The target is a transcriptional coactivator p15 (PC4) C-terminal domain-containing protein from Alphaproteobacteria.

Target sequence: MSNSIPIAVVEKNRTEEVRISLDVMHGRRLFNTRVYYEVGDGTKRPGKAGLALRLECLESFAEAVTSALMTARAKGYLK

Starting antibody Fv, numbered sequentially along each chain: VH: EVQLVESGGGLVKPGGSLKLSCTASGFTFSDYSMSWVRQTPEKRLEWVAFISHDGGHTYYPDTVKGRFTISRDNAENTLYLQMSSLKSEDTAIYYCARVKHSYFDYWGLGTTLTVSS VL: DIQMTQSPSSLSASLGGRVTITCKASQDIGNDVAWYQHKPGKGPRLLIHYNRLLKPGIPSRFSGSGSGRDYSFSISNLEPEDVATYYCLQTYNSYSFGAGTKLELK

This is the structural model for those sequences.
């Protein structure tokens, strides 16, 4: 029973991270991002913040994120 | 490079106390939560304490709760473990570990505590 | 309390071969598993986190898989430097390590 394929963990700040996965919800495979918080024991729990997209939206979303990255680089916003 | 150097281990009788130190370098210490993890003589790994990056939250398993206190001095880049009421089952190699993404991504070489009559 | 049952306790394999180590969790842990390598005289070394993500600098011949309660760690193309003890760690709720697997070369 594998309903989640872990893809990446992206640091958000000292106590939060964004986990990226390909999940199944209501019979559909979804692209999922979710903010996780550090809790008292140092492990992390899922918060309310996140975004889930149907897979047919994924290519458009990736292109948009790539465009934002390229623009940020061209403007010198990245260190 | 990330370096964690533990010190303060030794031989202590049951009921005794000991304070371990861990000096951090090669990263911004105050950005990271830290933990102590020990390896028993049977080669088992056991987590024993957690402290948040700013020292505001600490947590312990029941086996050491009330006897061990984790603390940090971010100005001195130093992590501490104060141990009291020591028992023979506390005999272990104690590792200082950096926490990233809920995991211990860098560890020191360890310092040995022996609790023996 | 989440228990991680790691097996086997030891194994022996040939250079260039492949080995697989398993950890079974006492409950579903949602891919919250990491794998460590530990050699005498050194601190443990993180290899894999979030079930299958390699730490930067770790060779791709190390891999993780599984889901739910059942997780596996594999080493392909075994090399002499892979002689070590390997541990799983769950981080779903608090921290629990498996008992370890000692790997030796034939």
């Amino acid at each position: 029973m594998s309903n989640s394929i872990p893809i990446a963990v992206v640091e958000k700040n000292r106590t939060e991270e964004v986990r990226i996965s390909l999940d199944v919800m209501h019979g559909r495979r979804l692209f999922n991002t979710r903010v996780y918080y550090e809790v008292g024991d140092g492990t992390k729990r899922p918060g309310k913040a996140g975004l889930a997209l149907r897979l047919e939206c994924l290519e458009s979303f990736a292109e948009a994120v790539t465009s934002a990255l390229m623009t940020a680089r061209a403007k010198g916003y990245l260190k | 490079e990330v370096q964690l150097v533990e010190s303060g281990g030794g031989l202590v009788k049951p009921g005794g106390s000991l304070k371990l130190s861990c000096t951090a370098s090669g990263f911004t210490f105050s950005d990271y939560s830290m933990s102590w993890v020990r390896q028993t003589p049977e080669k088992r790994l056991e987590w024993v304490a957690f402290i948040s990056h700013d020292g505001g939250h600490t947590y312990y398993p029941d086996t050491v709760k009330g006897r061990f206190t984790i603390s940090r001095d971010n100005a001195e880049n130093t992590l501490y473990l104060q141990m009291s009421s020591l028992k023979s089952e506390d005999t272990a190699i104690y590792y200082c570990a950096r926490v990233k993404h809920s995991y211990f991504d860098y560890w020191g070489l360890g310092t040995t505590l022996t609790v023996s009559s | 309390d989440i228990q991680m049952t790691q097996s086997p306790s030891s194994l022996s394999a040939s250079l260039g071969g492949r080995v697989t180590i398993t950890c079974k969790a006492s409950q579903d842990i949602g891919n919250d598993v990491a794998w460590y390598q530990h050699k005498p005289g050194k601190g443990p070394r993180l290899l894999i986190h979030y079930n299958r993500l390699l730490k930067p600098g770790i060779p791709s011949r190390f891999s993780g898989s599984g889901s739910g309660r059942d997780y596996s760690f594999s080493i392909s193309n075994l090399e002499p430097e892979d002689v070590a003890t390997y541990y799983c760690l769950q981080t779903y709720n608090s921290y629990s390590f498996g008992a370890g697997t000692k790997l030796e070369l034939k």

All structures and binding changes described here were predicted by computation, and none was confirmed by measurement.

## Candidate 1

The first candidate combined VH S52T/S102D with VL D32G. VH Ser52 had grazed target Glu38, VH Ser102 had hydrogen-bonded to the backbone of target Lys44, and VL Asp32 had formed a salt bridge with target Arg19. Predicted binding was much weaker than for the starting design, which remained the running best. No reliable complex emerged, so the deleted salt bridge was only a plausible cause.

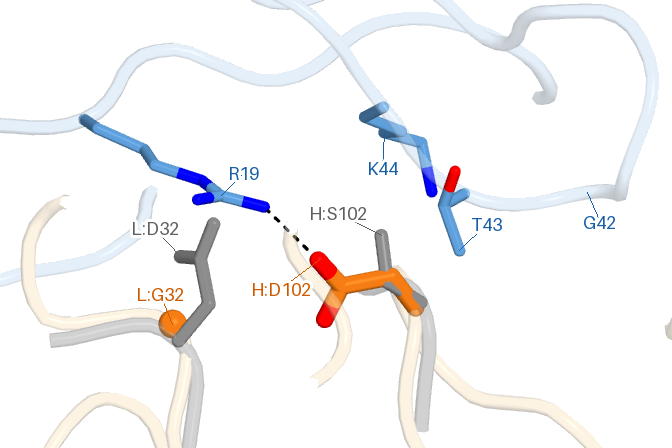
VH S102D and VL D32G near target Arg19 and Lys44, with old side chains gray, new ones orange and target residues blue. These views use one predicted model apiece and draw its polar contacts as dashes; the description keeps to bonds found in a majority of the models.

## Candidate 2

Next came VH S30E/F50S and VL L53A/S94Y. In VH, Ser30 had brushed target Arg14 and Phe50 had rested against the target's Gly40–Gly42 turn. In VL, Leu53 had covered target Ile7 and Ala8, while the Ser94 backbone had hydrogen-bonded to target Asp41. This candidate came out far behind in the prediction. It could not be placed with confidence, though stripping an aromatic ring from the turn may have contributed.

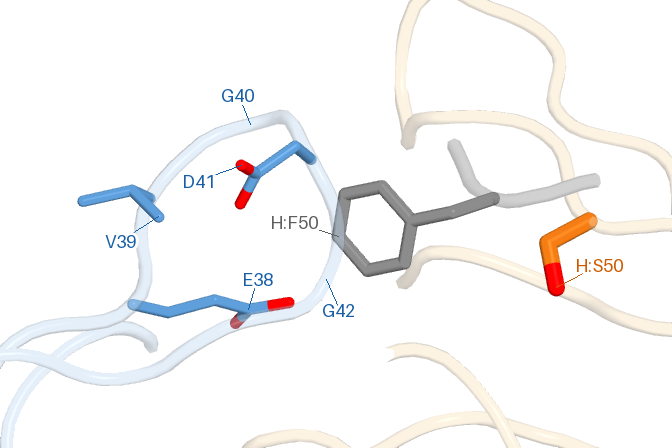
VH F50S beside target Glu38 through Gly42.

## Candidate 3

VL T91S/Y95T changed two CDR-L3 residues. Thr91 had skimmed target Thr43, while Tyr95 had leaned on it and hydrogen-bonded to the target backbone at Asp41 and Gly42. The pair was computed to be unfavorable. Both new residues only grazed Thr43. VH Lys100 gained a salt bridge to target Glu11 and VL Ser94 a hydrogen bond to Asp41, but these apparently could not compensate for a threonine too short to reach the turn's backbone.

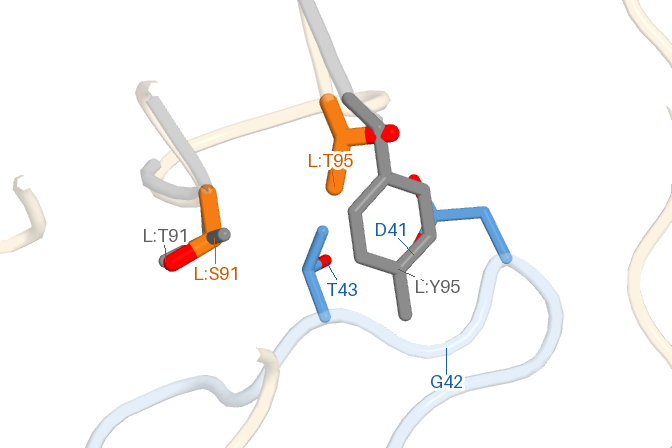
VL T91S/Y95T with target Asp41, Gly42 and Thr43.

## Candidate 4

VH S52D/T58K replaced residues in marginal contact with target Glu38 and Gly40, and VL Y92E/S94N replaced residues whose backbones had hydrogen-bonded to target Arg45 and Asp41. The result was a large predicted loss, with no trustworthy model to explain it. An aspartate near Glu38 could have been repulsive, but that mutation was not isolated.

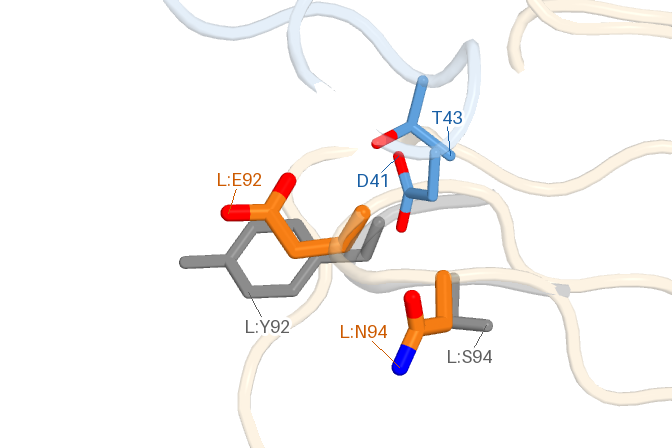
VL Y92E/S94N near target Asp41 and Thr43.

## Candidate 5

VH H53Y was joined by VL N31H/N93R/Y95R. VH His53 had lain against target Arg14. In VL, Asn31 had bonded to the target's Ser4 backbone and touched Pro6, Asn93 had hydrogen-bonded to target Arg45, and Tyr95 had held the backbone of target Asp41 and Gly42. The candidate came out ahead in the prediction and became the running best.

VH Tyr53 reached target Thr15 as well as Arg14, while VL His31 and Arg95 preserved their predecessors' hydrogen bonds. VL Arg93 lay against Arg45 despite their like charges. VH Ser33 lost its bond to target Glu38, and VH Phe50 its contact with target Gly40. The broader tyrosine ring, or VL Arg95's charge near Asp41, may have outweighed these costs, but neither was tested alone.

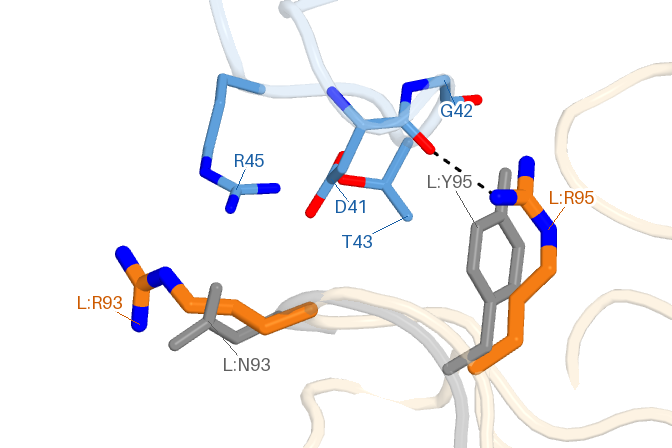
VL N93R/Y95R with target Asp41, Gly42, Thr43 and Arg45.

## Candidate 6

On that background came VH S30I and VL R52I/L53F. VH Ser30 had been at the edge of target Arg14. VL Arg52 had lain along target Ile5 and Pro6, bonding to the Pro6 backbone, and VL Leu53 had covered target Ile7 and Ala8. Predicted binding was weaker. VL Phe53 added contact with Pro6, but Ile52 kept only nonpolar contact there, and VL Tyr50 left Ala8. VH Ile30 stayed peripheral. Extra hydrophobic surface seemingly did not make up for the arginine's reach.

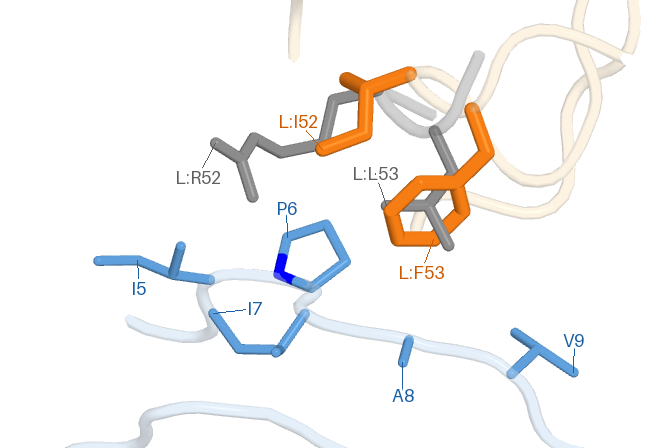
VL R52I/L53F along target Ile5 through Val9.

## Candidate 7

VH Y53E/Y59L and VL R95S altered both sides of the site. VH Tyr53 had covered target Arg14 and Thr15, VH Tyr59 had covered target Gly40 and Asp41, and VL Arg95 had bonded to the turn's backbone. This was expected to be a much weaker binder. No dependable arrangement was found, perhaps because two rings and a long hydrogen-bond donor disappeared together.

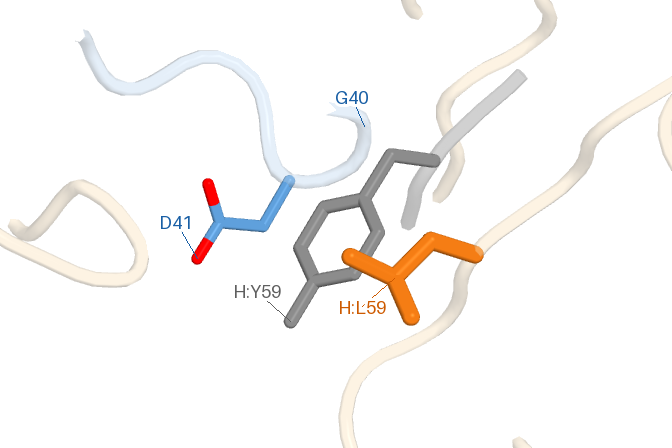
VH Y59L beside target Gly40 and Asp41.

## Candidate 8

VH H101K was paired with VL S94F. The histidine had nestled among target Val9, Glu11 and Glu17, hydrogen-bonding to Glu17, and the serine's backbone had bonded to target Asp41. The predicted loss was large. VH Lys101 lost the Glu17 bond and the Glu11 contact. VL Phe94 kept its backbone bond and pressed against Asp41, while VH Tyr59 lost target Gly40. Histidine's shape may suit this acidic patch better than a flexible positive charge, although the phenylalanine's bulk could also have hurt.

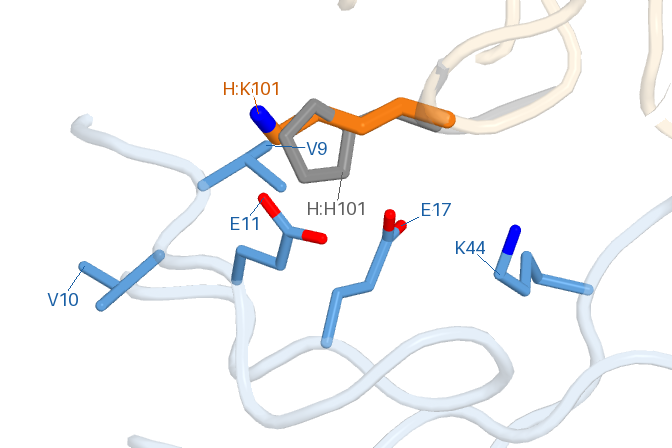
VH H101K among target Val9, Glu11 and Glu17.

## Candidate 9

This candidate carried VH F50N/Y59F/S102T and VL T91R. VH Phe50 and Tyr59 had flanked the target's Gly40–Gly42 turn, VH Ser102 had skimmed target Gly42 through Lys44, and VL Thr91 had brushed target Thr43. The set was computed to be strongly unfavorable.

VH Thr102 hydrogen-bonded to target Glu17 and Arg19, and Phe59 kept the tyrosine's contacts. However, VH Asn50 scarcely reached Gly42, and VL Arg91 bonded to the Gly42 backbone while VL Arg95 lost that bond. Disturbing the hold on the turn probably cost more than the new bonds returned.

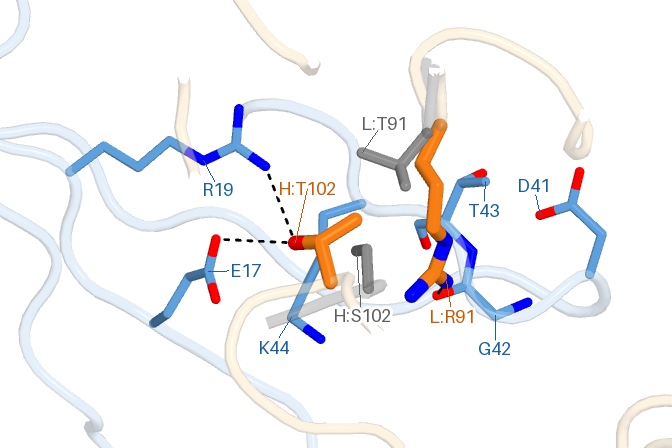
VH S102T and VL T91R with target Glu17, Arg19, Gly42 and Lys44.

## Candidate 10

VH F50I accompanied VL D32G/L53G/R93K. VH Phe50 had contacted target Asp41 and Gly42. In VL, Asp32 had paired with target Arg19, Leu53 had covered target Ile7 and Ala8, and Arg93 had adjoined target Arg45. Predicted binding was far weaker, and the complex could not be modelled confidently. As in the first candidate, removing the Arg19 salt bridge was one suspect among several.

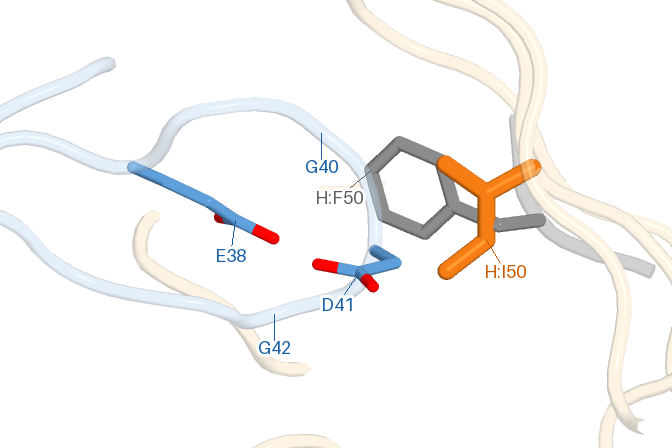
VH F50I near target Glu38, Gly40, Asp41 and Gly42.

## Candidate 11

VH Y53R/Y59E and VL Y92F replaced three tyrosines, which had respectively met the target at Arg14 and Thr15, at Gly40 and Asp41, and at Arg45. The candidate came out behind in the prediction. VH Arg53 formed a salt bridge with target Glu38 and bonded to the Arg14 backbone, but sat near Arg14's positive charge. VH Glu59 touched only Asp41, another acid, while VL Phe92 retained the backbone bond to Arg45. Like-charge neighbors and lost aromatic surface likely offset the gains.

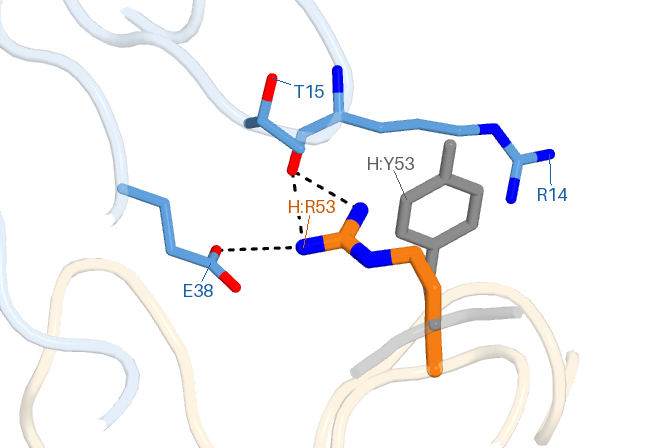
VH Y53R with target Arg14, Thr15 and Glu38.

## Candidate 12

The mutations were VH D31A/Y53S and VL R52H. VH Asp31 had made a salt bridge to target Arg14, with VH Tyr53 alongside, and VL Arg52 had engaged target Ile5 and Pro6. A large predicted loss followed. VH Ala31 hardly met Arg14, although Ser53 hydrogen-bonded to it and Ser33 regained target Glu38. VL His52 kept the Pro6 backbone bond and touched target Ile7, which VL Leu53 lost. The likeliest cause was depriving Arg14 of both its countercharge and its aromatic cover.

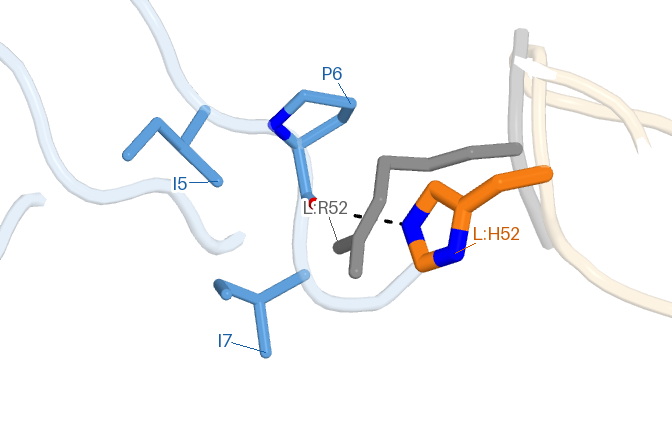
VL R52H beside target Ile5, Pro6 and Ile7.

## Candidate 13

VH S102T returned, now with VL N51D/L53A/Y92L. VH Ser102 had lightly touched target Gly42 through Lys44. In VL, Asn51 had grazed target Pro6, Leu53 had covered target Ile7 and Ala8, and Tyr92 had bonded through its backbone to target Arg45. Predicted binding was essentially unchanged, and the running best stood.

VH Thr102 settled against target Thr43 and Lys44, VL Asp51 leaned on Pro6, and VL Leu92 kept the backbone bond. VH Lys100 gained a salt bridge to target Glu11, and VH His101 added contacts with target Val10 and Lys44. These gains may have balanced VL Ala53 leaving the interface and VL Arg52 losing its Pro6 bond.

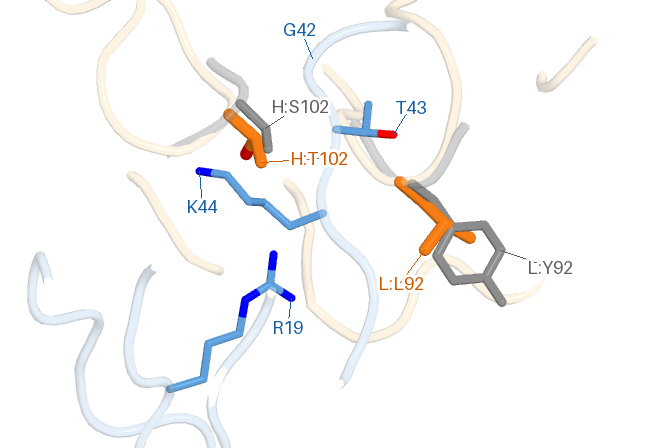
VH S102T and VL Y92L near target Arg19, Thr43 and Lys44.

## Candidate 14

VH F50T and VL T91Q/R95H centered on the target's turn, where VH Phe50 had rested on Asp41 and Gly42, VL Arg95 had bonded to their backbone, and VL Thr91 had grazed Thr43. The combination was computed to be unfavorable. VH Thr50 made no lasting contact, and VL Gln91 and His95 made only glancing ones. VL His31 gained contact with target Ser4, while VL Tyr50 lost target Ala8. The shorter side chains at VH 50 and VL 95 presumably left the turn unsupported.

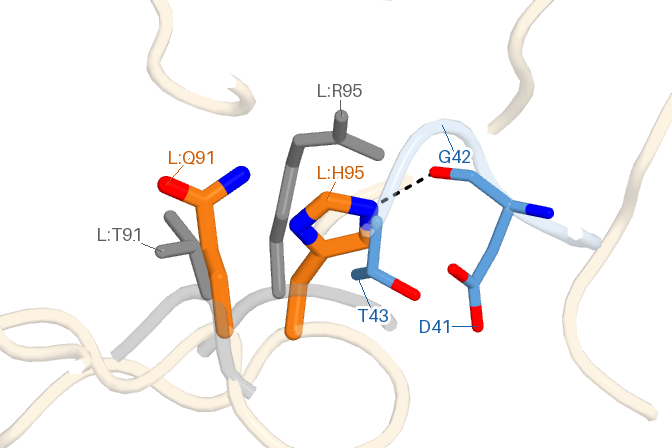
VL T91Q/R95H with target Asp41, Gly42 and Thr43.

## Candidate 15

VH Y32K changed a residue with no persistent target contact, and VL S94G one whose backbone had bonded to target Asp41. This was expected to be a stronger binder, and it became the running best. VH Lys32 just reached target Glu11, and VL Gly94 kept the backbone bond. Attraction to Glu11, a more accommodating backbone beside Asp41, or both could have been responsible.

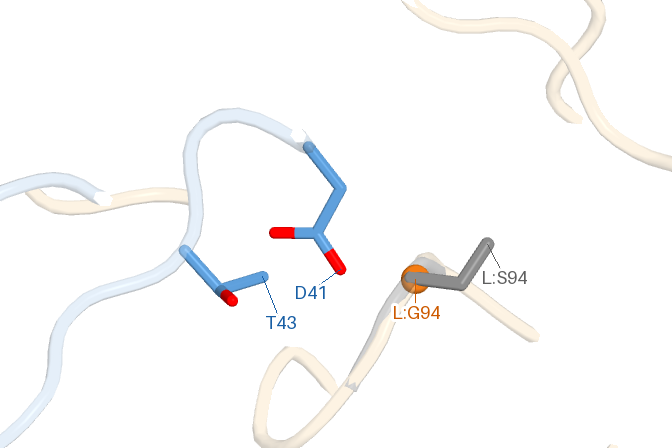
VL S94G near target Asp41 and Thr43.

## Candidate 16

VH S33G/G56K/Y103S was then added. Ser33 had only brushed target Glu38, and neither Gly56 nor Tyr103 had consistently met the target. The outcome was a predicted gain, and the mutations were kept. None of the new residues made stable target contact, though VL His49 now met target Val9 and VL Tyr50 lost target Ala8. These contacts did not clearly explain the gain.

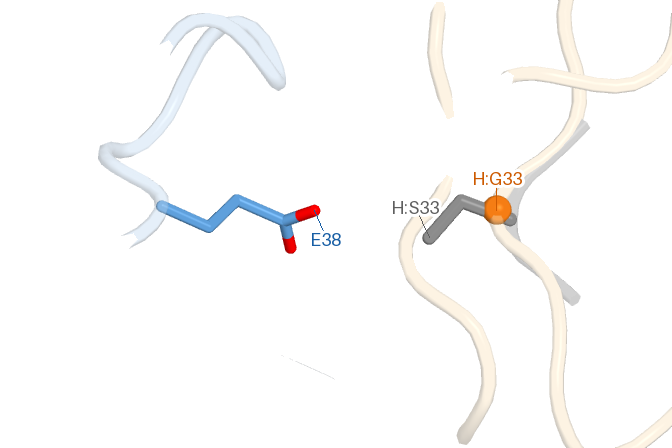
VH S33G beside target Glu38.

## The resulting design

Candidate 16 was the overall best, with much stronger predicted binding than the start. It carried VH Y32K/S33G/H53Y/G56K/Y103S and VL N31H/N93R/S94G/Y95R, and in its confidently modelled interface VH Lys32 formed a salt bridge with target Glu11.

Final sequence: VH: EVQLVESGGGLVKPGGSLKLSCTASGFTFSDKGMSWVRQTPEKRLEWVAFISYDGKHTYYPDTVKGRFTISRDNAENTLYLQMSSLKSEDTAIYYCARVKHSSFDYWGLGTTLTVSS VL: DIQMTQSPSSLSASLGGRVTITCKASQDIGHDVAWYQHKPGKGPRLLIHYNRLLKPGIPSRFSGSGSGRDYSFSISNLEPEDVATYYCLQTYRGRSFGAGTKLELK

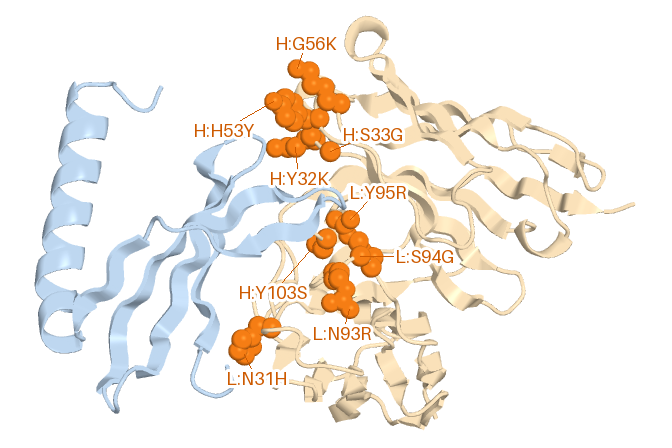
The final complex, with the target pale blue, the binder pale orange and side chains that differ from the start as orange spheres.

## What the predictions favored

The predictions favored complementary charges: VH Asp31 facing target Arg14, VL Asp32 facing target Arg19, and VH Lys32 facing target Glu11. They also favored a tyrosine at VH 53 over target Arg14 and Thr15, and a histidine at VH 101 among target Val9, Glu11 and Glu17.

The target's Gly40–Gly42 turn was best served by aromatic rings at VH 50 and 59, a long hydrogen-bond donor at VL 95, and a small residue at VL 94. Along target Ser4 through Val9, the preferred arrangement combined packing from VL Tyr50 with hydrogen bonds to the target backbone from VL His31 and Arg52. VL 92 bonded through its backbone and, like VL 53, tolerated replacement in one combination.

Since mutations always came in groups, these preferences remain inferences. The predictions argued against removing the aspartates that faced the target's arginines, shortening the side chains that held the turn, and trading well-seated rings for extra polar contacts.